# Substitutions in a minibinder against HPr

The target was the phosphocarrier protein HPr from Bacillota.

Target sequence: MVRATVKVKNKVGLHARPAALFVQEAMKYPCKITVESDGKRADAKSILQVLALGVKCGQEISIITEGENENTALQKLVSLVENGLEGA

Starting binder sequence: SIREKFEILEKLADEVMLKGIDVKKLEKAVKRFRDMVKDSNPKIADLAERLLDLIKKLAKTDDEDEIDEIFEEMAQIFQKLEEEIEKYEAANN

The predicted pose of the binder on its target:
Amino acid sequence: MVRATVKVKNKVGLHARPAALFVQEAMKYPCKITVESDGKRADAKSILQVLALGVKCGQEISIITEGENENTALQKLVSLVENGLEGA
Amino acid sequence: SIREKFEILEKLADEVMLKGIDVKKLEKAVKRFRDMVKDSNPKIADLAERLLDLIKKLAKTDDEDEIDEIFEEMAQIFQKLEEEIEKYEAANN
């Protein structure tokens, strides 16, 4: 199990297309992936749960990965958030 | 149970939001859920009705920005449903 904390910097936060991009990337990995923010937890592979976190620009999230490819999954998801969750 | 049926709705909604498939399947499931609870919990039934309205709107639009707004509204309703189901479960223990 590995964990990292990263600030969401894109204008809309973890919502709309940025949230879908994050979830779609998380679904590529076999490990369990959890997102925590402000005392709430979400399954990173459920867009409904990720949207329900209500993460806005400037807020921090913790990404927790556990299982097969946990380090690769964490590194990729952190990179996506740090790069502003852009559709490229 | 009401909790189990709600979890099925969540999975179907995830499939619609991520894959763009089975919108009619989600609509039918939400209708059944609403009808199951409408006499016992009108508040949950009202939230399910609002969700149905959003699903029907989703089926009629190709505008990506409107689709994003509908998904955000659906997520808010699912959060409210979760809260109301927790209250229902607490009251019946």

All structures and outcomes here were computed, not measured, and remain plausible but untested predictions.

## Trial 1

The starting binder received Asp14→Gly in helix 1 and Glu72→Gln in helix 4. Asp14 had hydrogen-bonded to target Ser46 and the Ile47 and Leu48 backbone; Glu72, to target His15 and the Ala16 backbone. Predicted binding was about unchanged, so the start remained the running best. Gly14 only grazed target Ile47 and Gln72 rested on target Leu51, suggesting that the lost hydrogen bonds were dispensable or offset.

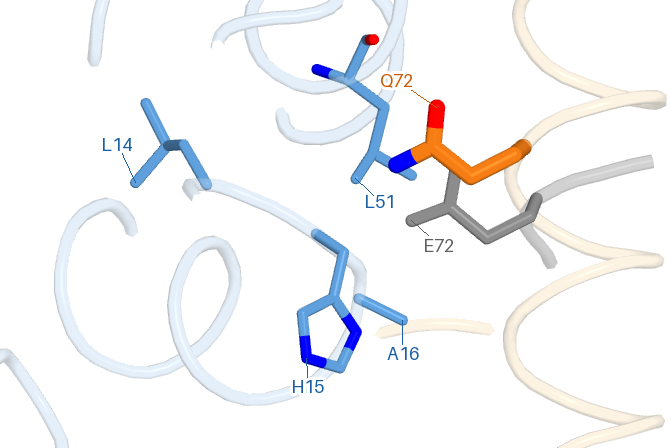
Binder Glu72→Gln near target His15, Ala16 and Leu51, with the old side chain gray, the new one orange and target residues blue. Here and below, any dashes link polar atoms that lie close in one sampled model; the text counts only contacts that most of the models share.

## Trial 2

Asp14→Thr replaced the binder's hydrogen-bonding partner for target Ser46, while Gln79→Ile changed a helix 4 residue that skimmed target Ala52. The variant was expected to be a weaker binder. It had no reliable modelled pose, leaving the cause unclear.

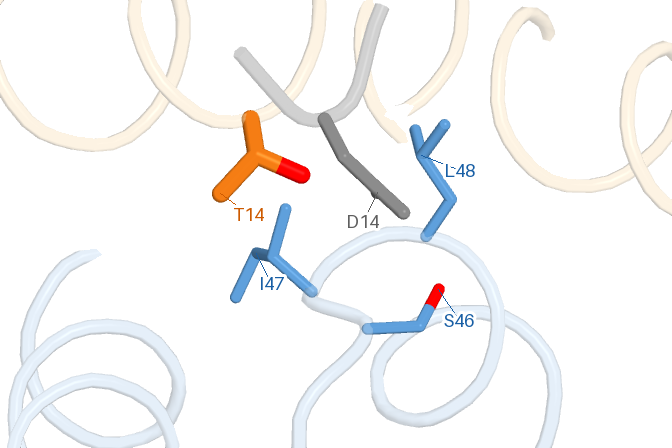
Binder Asp14→Thr beside target Ser46, Ile47 and Leu48.

## Trial 3

Binder helix 4 took Asp68→Ile and Glu72→Ile, where Asp68 had lain against target Ala16 and Glu72 had bonded to target His15. Binding was predicted to be far weaker, and no dependable pose emerged. Placing two branched hydrocarbons beside this partly polar loop may have left its hydrogen-bonding groups unsatisfied.

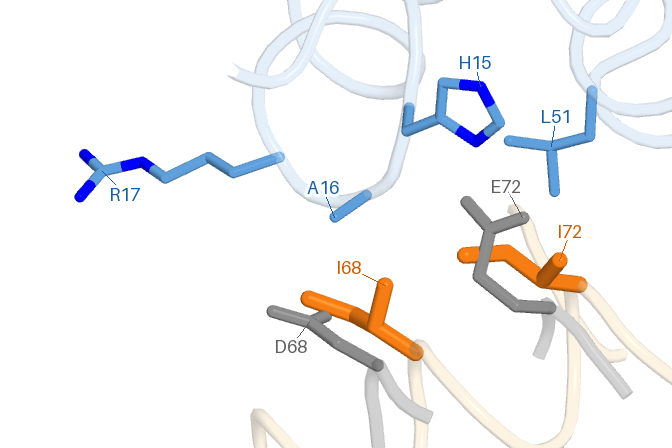
Binder Asp68→Ile and Glu72→Ile near target His15, Ala16, Arg17 and Leu51.

## Trial 4

Glu64→Ala removed the binder's helix 4 salt bridge to target Arg17, and Glu72→Met replaced its hydrogen bonds to target His15 and Ala16. The design was predicted to bind about as tightly as the running best and was not kept. Ala64 made no lasting contact, but Met72 packed against target His15 and Leu51. Binder Asp68 took over the hydrogen bonds, which probably compensated.

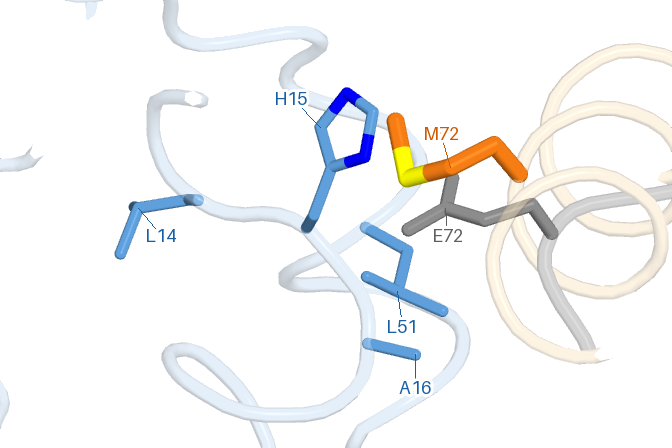
Binder Glu72→Met near target His15, Ala16 and Leu51.

## Trial 5

Glu10→Lys and Met17→Ile altered binder helix 1, where Glu10 had touched target Leu48 and Met17 both Ile47 and Leu48. This design was expected to be a stronger binder and became the running best. Both new residues kept those partners, while binder Asp14 gained packing with target Ile47, and binder Leu18 with target Ala20. The less flexible isoleucine may have seated the helix more snugly, though its effect could not be separated from the lysine's.

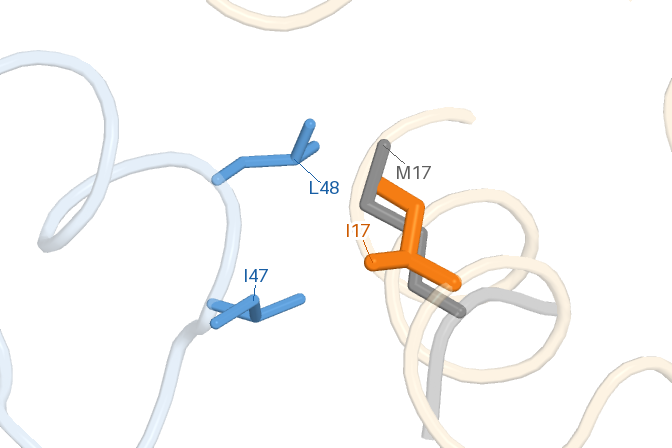
Binder Met17→Ile against target Ile47 and Leu48.

## Trial 6

The new running best received Leu18→Arg in helix 1 and Met74→Gln in helix 4. Leu18 had covered target Ala20, Val23 and Ile47; Met74 had brushed target Leu48. The pair was predicted to bind much more weakly. Arg18 retained only Ile47, Gln74 had no steady partner, and binder Asp14 exchanged its bond to target Ser46 for one to the Ile47 backbone. A charged group probably suited leucine's nonpolar patch poorly.

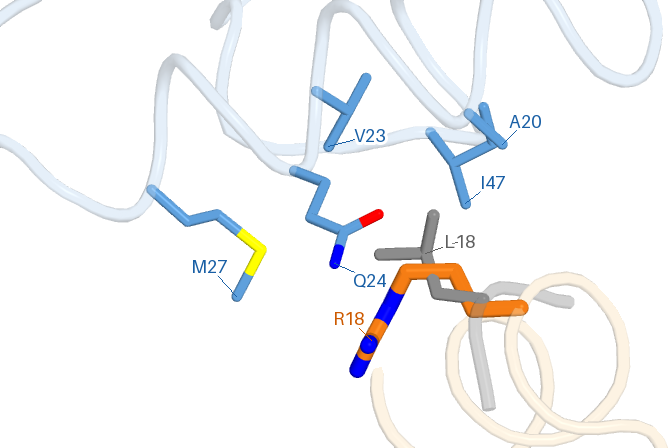
Binder Leu18→Arg near target Ala20, Val23 and Ile47.

## Trial 7

Leu18→Val shortened the binder side chain on target Ala20, Val23 and Ile47, and Glu72→Lys reversed the charge beside target His15. A far weaker binder was expected, and its placement was uncertain. Valine may have fallen short of the patch, and lysine cannot accept a hydrogen bond as glutamate did.

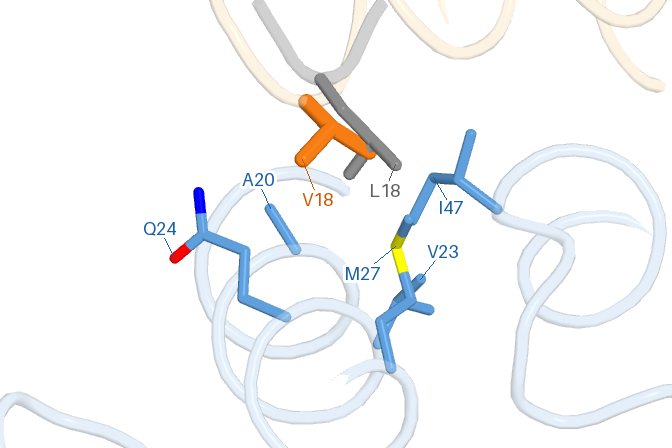
Binder Leu18→Val near target Ala20, Val23 and Ile47.

## Trial 8

Lys10→Met and Leu18→Met changed the binder residues resting on target Leu48 and on the Ala20, Val23 and Ile47 patch, respectively. Predicted affinity stayed about level, and neither was adopted. Met10 shifted to target Gln49, while Met18 reached target Val23, Gln24 and Ile47. Methionine apparently had enough length and nonpolar surface to stand in for leucine.

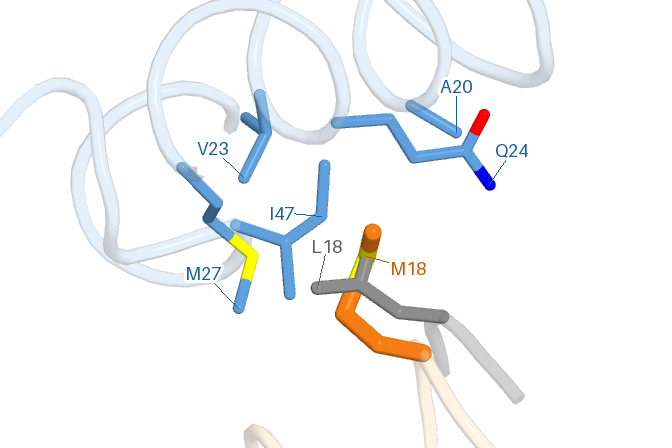
Binder Leu18→Met near target Val23, Gln24 and Ile47.

## Trial 9

Leu18→Arg, at the same nonpolar target patch, was paired with Asp68→Ala, where the binder lightly touched target Ala16. The result was predicted to bind far more weakly. Arg18 met target Met27 and Ile47 but left Ala20 and Val23, and binder Asp14 lost its bond to the target Leu48 backbone. Ala68 still grazed Ala16. As in trial 6, arginine was a likely, though not isolated, cause.

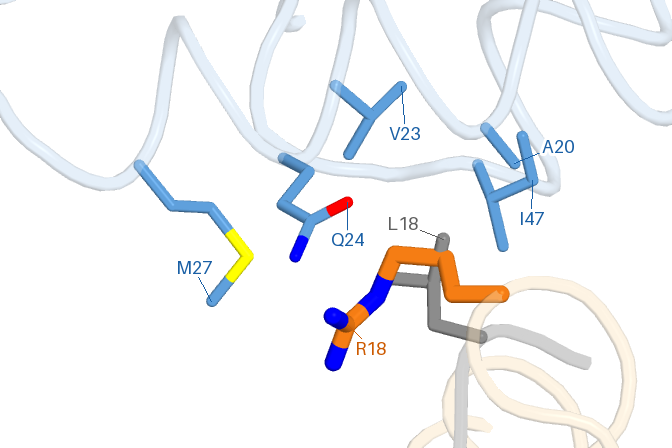
Binder Leu18→Arg near target Ala20, Val23, Met27 and Ile47.

## Trial 10

Ala75→Met and Gln76→Asn altered neighbors in binder helix 4. Ala75 had sat against target Leu48 and Leu51, and Gln76 had skimmed target Ala52. This was expected to be a much weaker binder. No trustworthy pose was found, possibly because methionine overfilled a space sized for a methyl group.

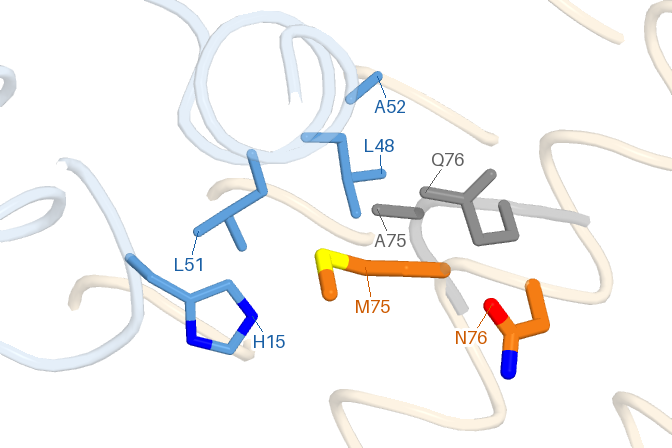
Binder Ala75→Met and Gln76→Asn near target Leu48, Leu51 and Ala52.

## Trial 11

In binder helix 1, Ala13→Phe enlarged a residue touching target Leu48, and Leu18→Met replaced the one covering target Ala20, Val23 and Ile47. Predicted binding weakened sharply, with no well-defined pose. Because Met18 had been tolerated in trial 8, crowding by the phenyl ring was the likelier explanation.

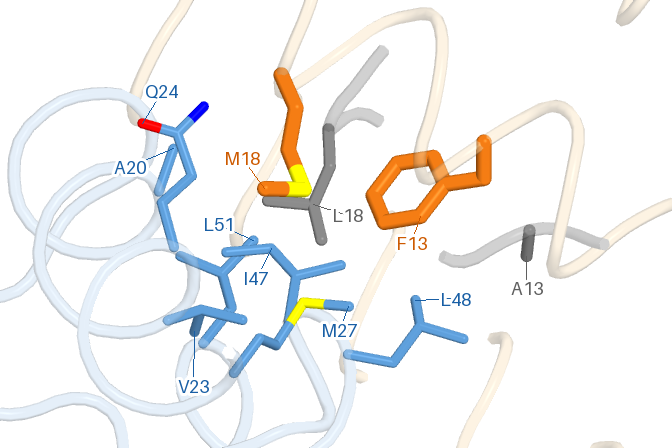
Binder Ala13→Phe and Leu18→Met near target Ala20, Val23, Ile47 and Leu48.

## Trial 12

The binder received Glu64→Gln and Glu72→Asp. In the running best, Glu64 had no steady target contact, while Glu72 bonded to target His15 and touched Leu51. The design was predicted to bind more tightly and became the running best. Asp72 kept His15 but left Leu51, Gln64 stayed unengaged, and binder Asp14 lost target Ser46. The shorter acid may have held the histidine with less loss of flexibility, although neither substitution was tested alone.

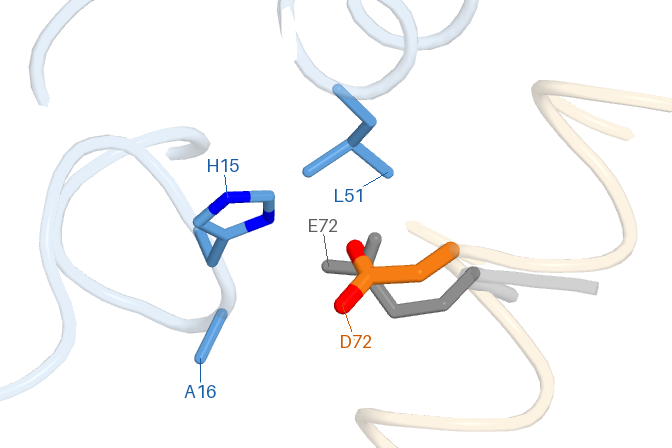
Binder Glu72→Asp near target His15, Ala16 and Leu51.

## Trial 13

Asp72→Gln replaced the binder's hydrogen-bonding partner for target His15, and Gln76→Ser shortened a residue grazing target Leu51 and Ala52. The variant was expected to be a far weaker binder. Gln72 still touched His15 but bonded to the Leu51 backbone instead, and Ser76 lost contact. Since Gln72 had been tolerated in trial 1, the cost may have come from Ser76 or from giving up an advantage specific to aspartate.

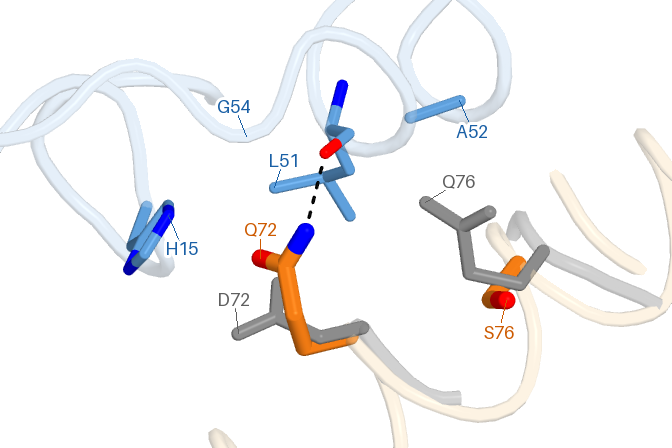
Binder Asp72→Gln and Gln76→Ser near target His15, Leu51 and Ala52.

## Trial 14

Lys10→Arg changed a binder contact with target Leu48, and Ala75→Asn changed the residue nestled among target Leu48, Leu51 and Ala52. The pair was predicted to bind much more weakly and could not be placed reliably. Together with trial 10, this suggested little room at binder position 75, though Arg10 may have contributed.

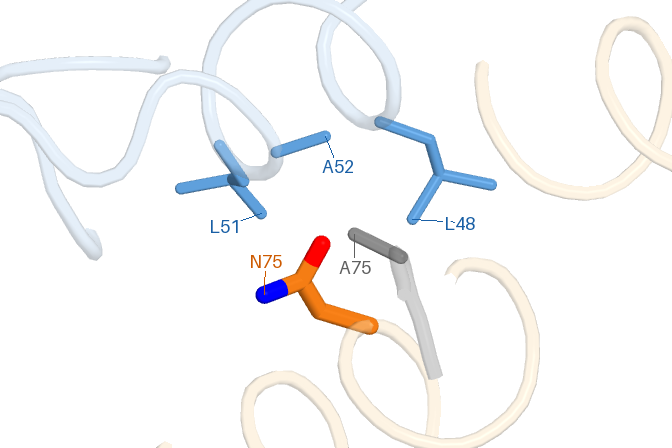
Binder Ala75→Asn among target Leu48, Leu51 and Ala52.

## Trial 15

Asp68→Val and Phe71→Val altered binder helix 4, where Asp68 had packed against target Ala16 and Phe71 had brushed target Leu51. A much weaker binder was expected. The valines kept those contacts, yet binder Lys10 and Ala13 both lost target Leu48. Removing the large ring may have changed how the binder's helices packed together.

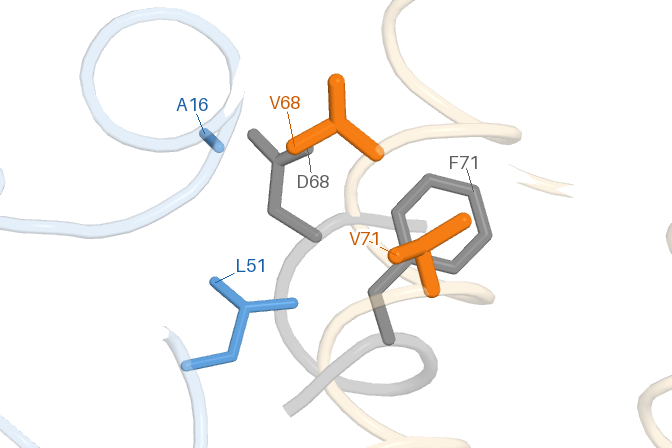
Binder Asp68→Val and Phe71→Val near target Ala16 and Leu51.

## Trial 16

Ile17→Ala trimmed a binder residue spanning target Ile47, Leu48 and Leu51, while Asp68→Asn neutralized the one on target Ala16. Predicted binding was about the same, and the running best stood. Asn68 kept Ala16, but Ala17 touched only Ile47, and binder Lys10 and Ala13 left Leu48. Binder Asp14 regained hydrogen bonds to target Ser46 and the Ile47 backbone, perhaps balancing the lost packing.

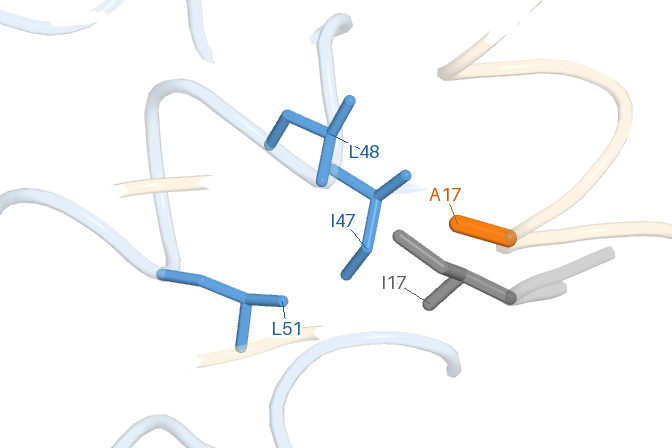
Binder Ile17→Ala near target Ile47, Leu48 and Leu51.

## Trial 17

Asp14→Thr was combined with Gln79→His. In the running best, binder Asp14 only packed against target Ile47, and binder Gln79 grazed target Ala52. The design was predicted to bind more tightly and became the running best. Both contacts persisted, so they did not explain the gain. Threonine may have suited Ile47 better than a carboxylate without bonding partners, whereas in trial 2 it had displaced hydrogen bonds and accompanied Ile79.

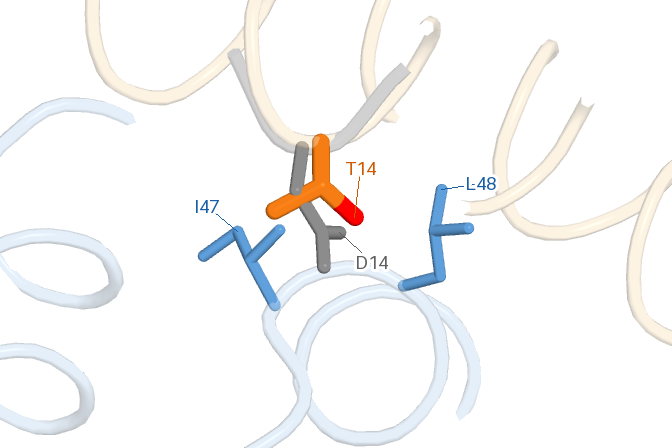
Binder Asp14→Thr beside target Ile47 and Leu48.

## Trial 18

Lys10→Glu restored the binder's original residue beside target Leu48, and Leu18→Ala truncated the one on target Ala20 and Ile47. Binding was predicted to be far weaker, with no credible pose. Glu10 had supported a pose in the starting design, so lost leucine packing was the likelier cause.

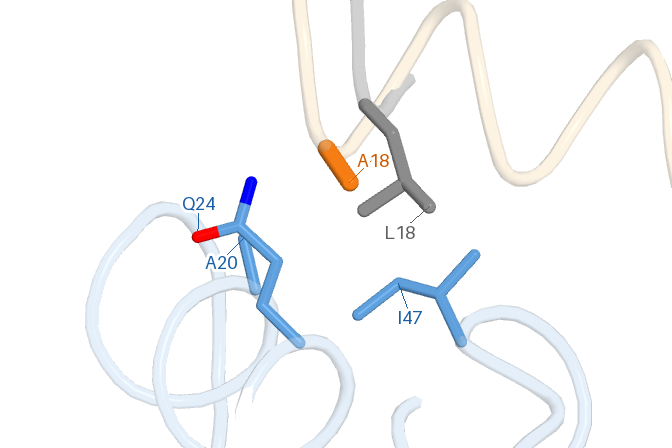
Binder Leu18→Ala near target Ala20, Gln24 and Ile47.

## Trial 19

Leu18→Val and Phe78→Leu shrank two nonpolar binder residues: Leu18 on target Ala20 and Ile47, and Phe78, in helix 4, on target Leu48. This variant was expected to be a much weaker binder. Its pose was unresolved, and reduced coverage of the target's hydrophobic ridge was a plausible reason.

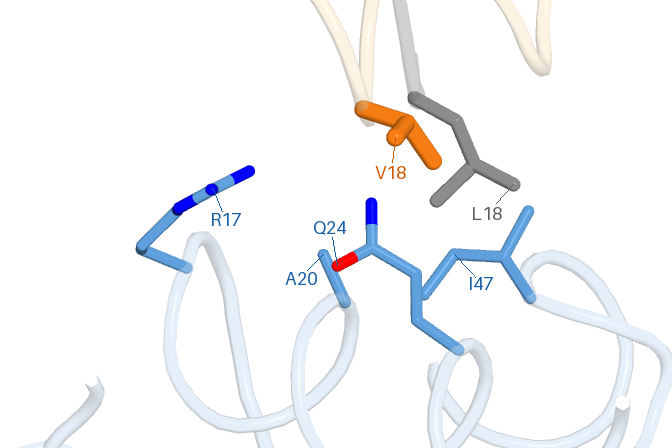
Binder Leu18→Val near target Ala20, Gln24 and Ile47.

## Final design

The best design came from trial 17 and carried Glu10→Lys, Asp14→Thr, Met17→Ile, Glu64→Gln, Glu72→Asp and Gln79→His. It was predicted to bind far more tightly than the start, with a confidently modelled interface.

Final binder sequence: SIREKFEILKKLATEVILKGIDVKKLEKAVKRFRDMVKDSNPKIADLAERLLDLIKKLAKTDDQDEIDEIFDEMAQIFHKLEEEIEKYEAANN

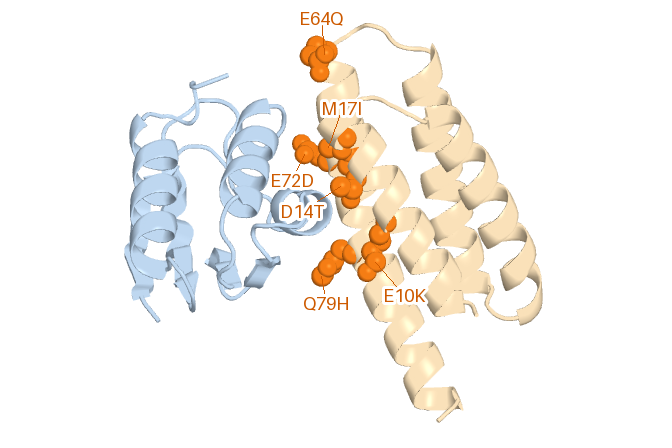
The final complex, with the target pale blue, the binder pale orange and side chains that differ from the start as orange spheres.

## What the predictions favor

The predictions favor nonpolar coverage of target Ile47, Leu48 and Leu51 by binder helices 1 and 4. Binder Thr14, Ile17 and Leu18 covered Ile47, while Lys10, Ala13, Ala75 and Phe78 surrounded Leu48. Binder position 18 appeared to need leucine or methionine, and positions 13 and 75 a side chain as small as alanine.

At the polar edge, the predictions favor binder Asp72 bonded to target His15, aspartate or asparagine at binder position 68, and binder Gln76 reaching the target Ala52 backbone. The starting bonds to target Arg17 and Ser46 appeared dispensable.

The binder changes to avoid are charged or short residues at 18, larger ones at 13 or 75, nonpolar ones at 68, and smaller replacements for Phe71, Gln76 or Phe78. Because substitutions came in pairs, each of these preferences remains an inference.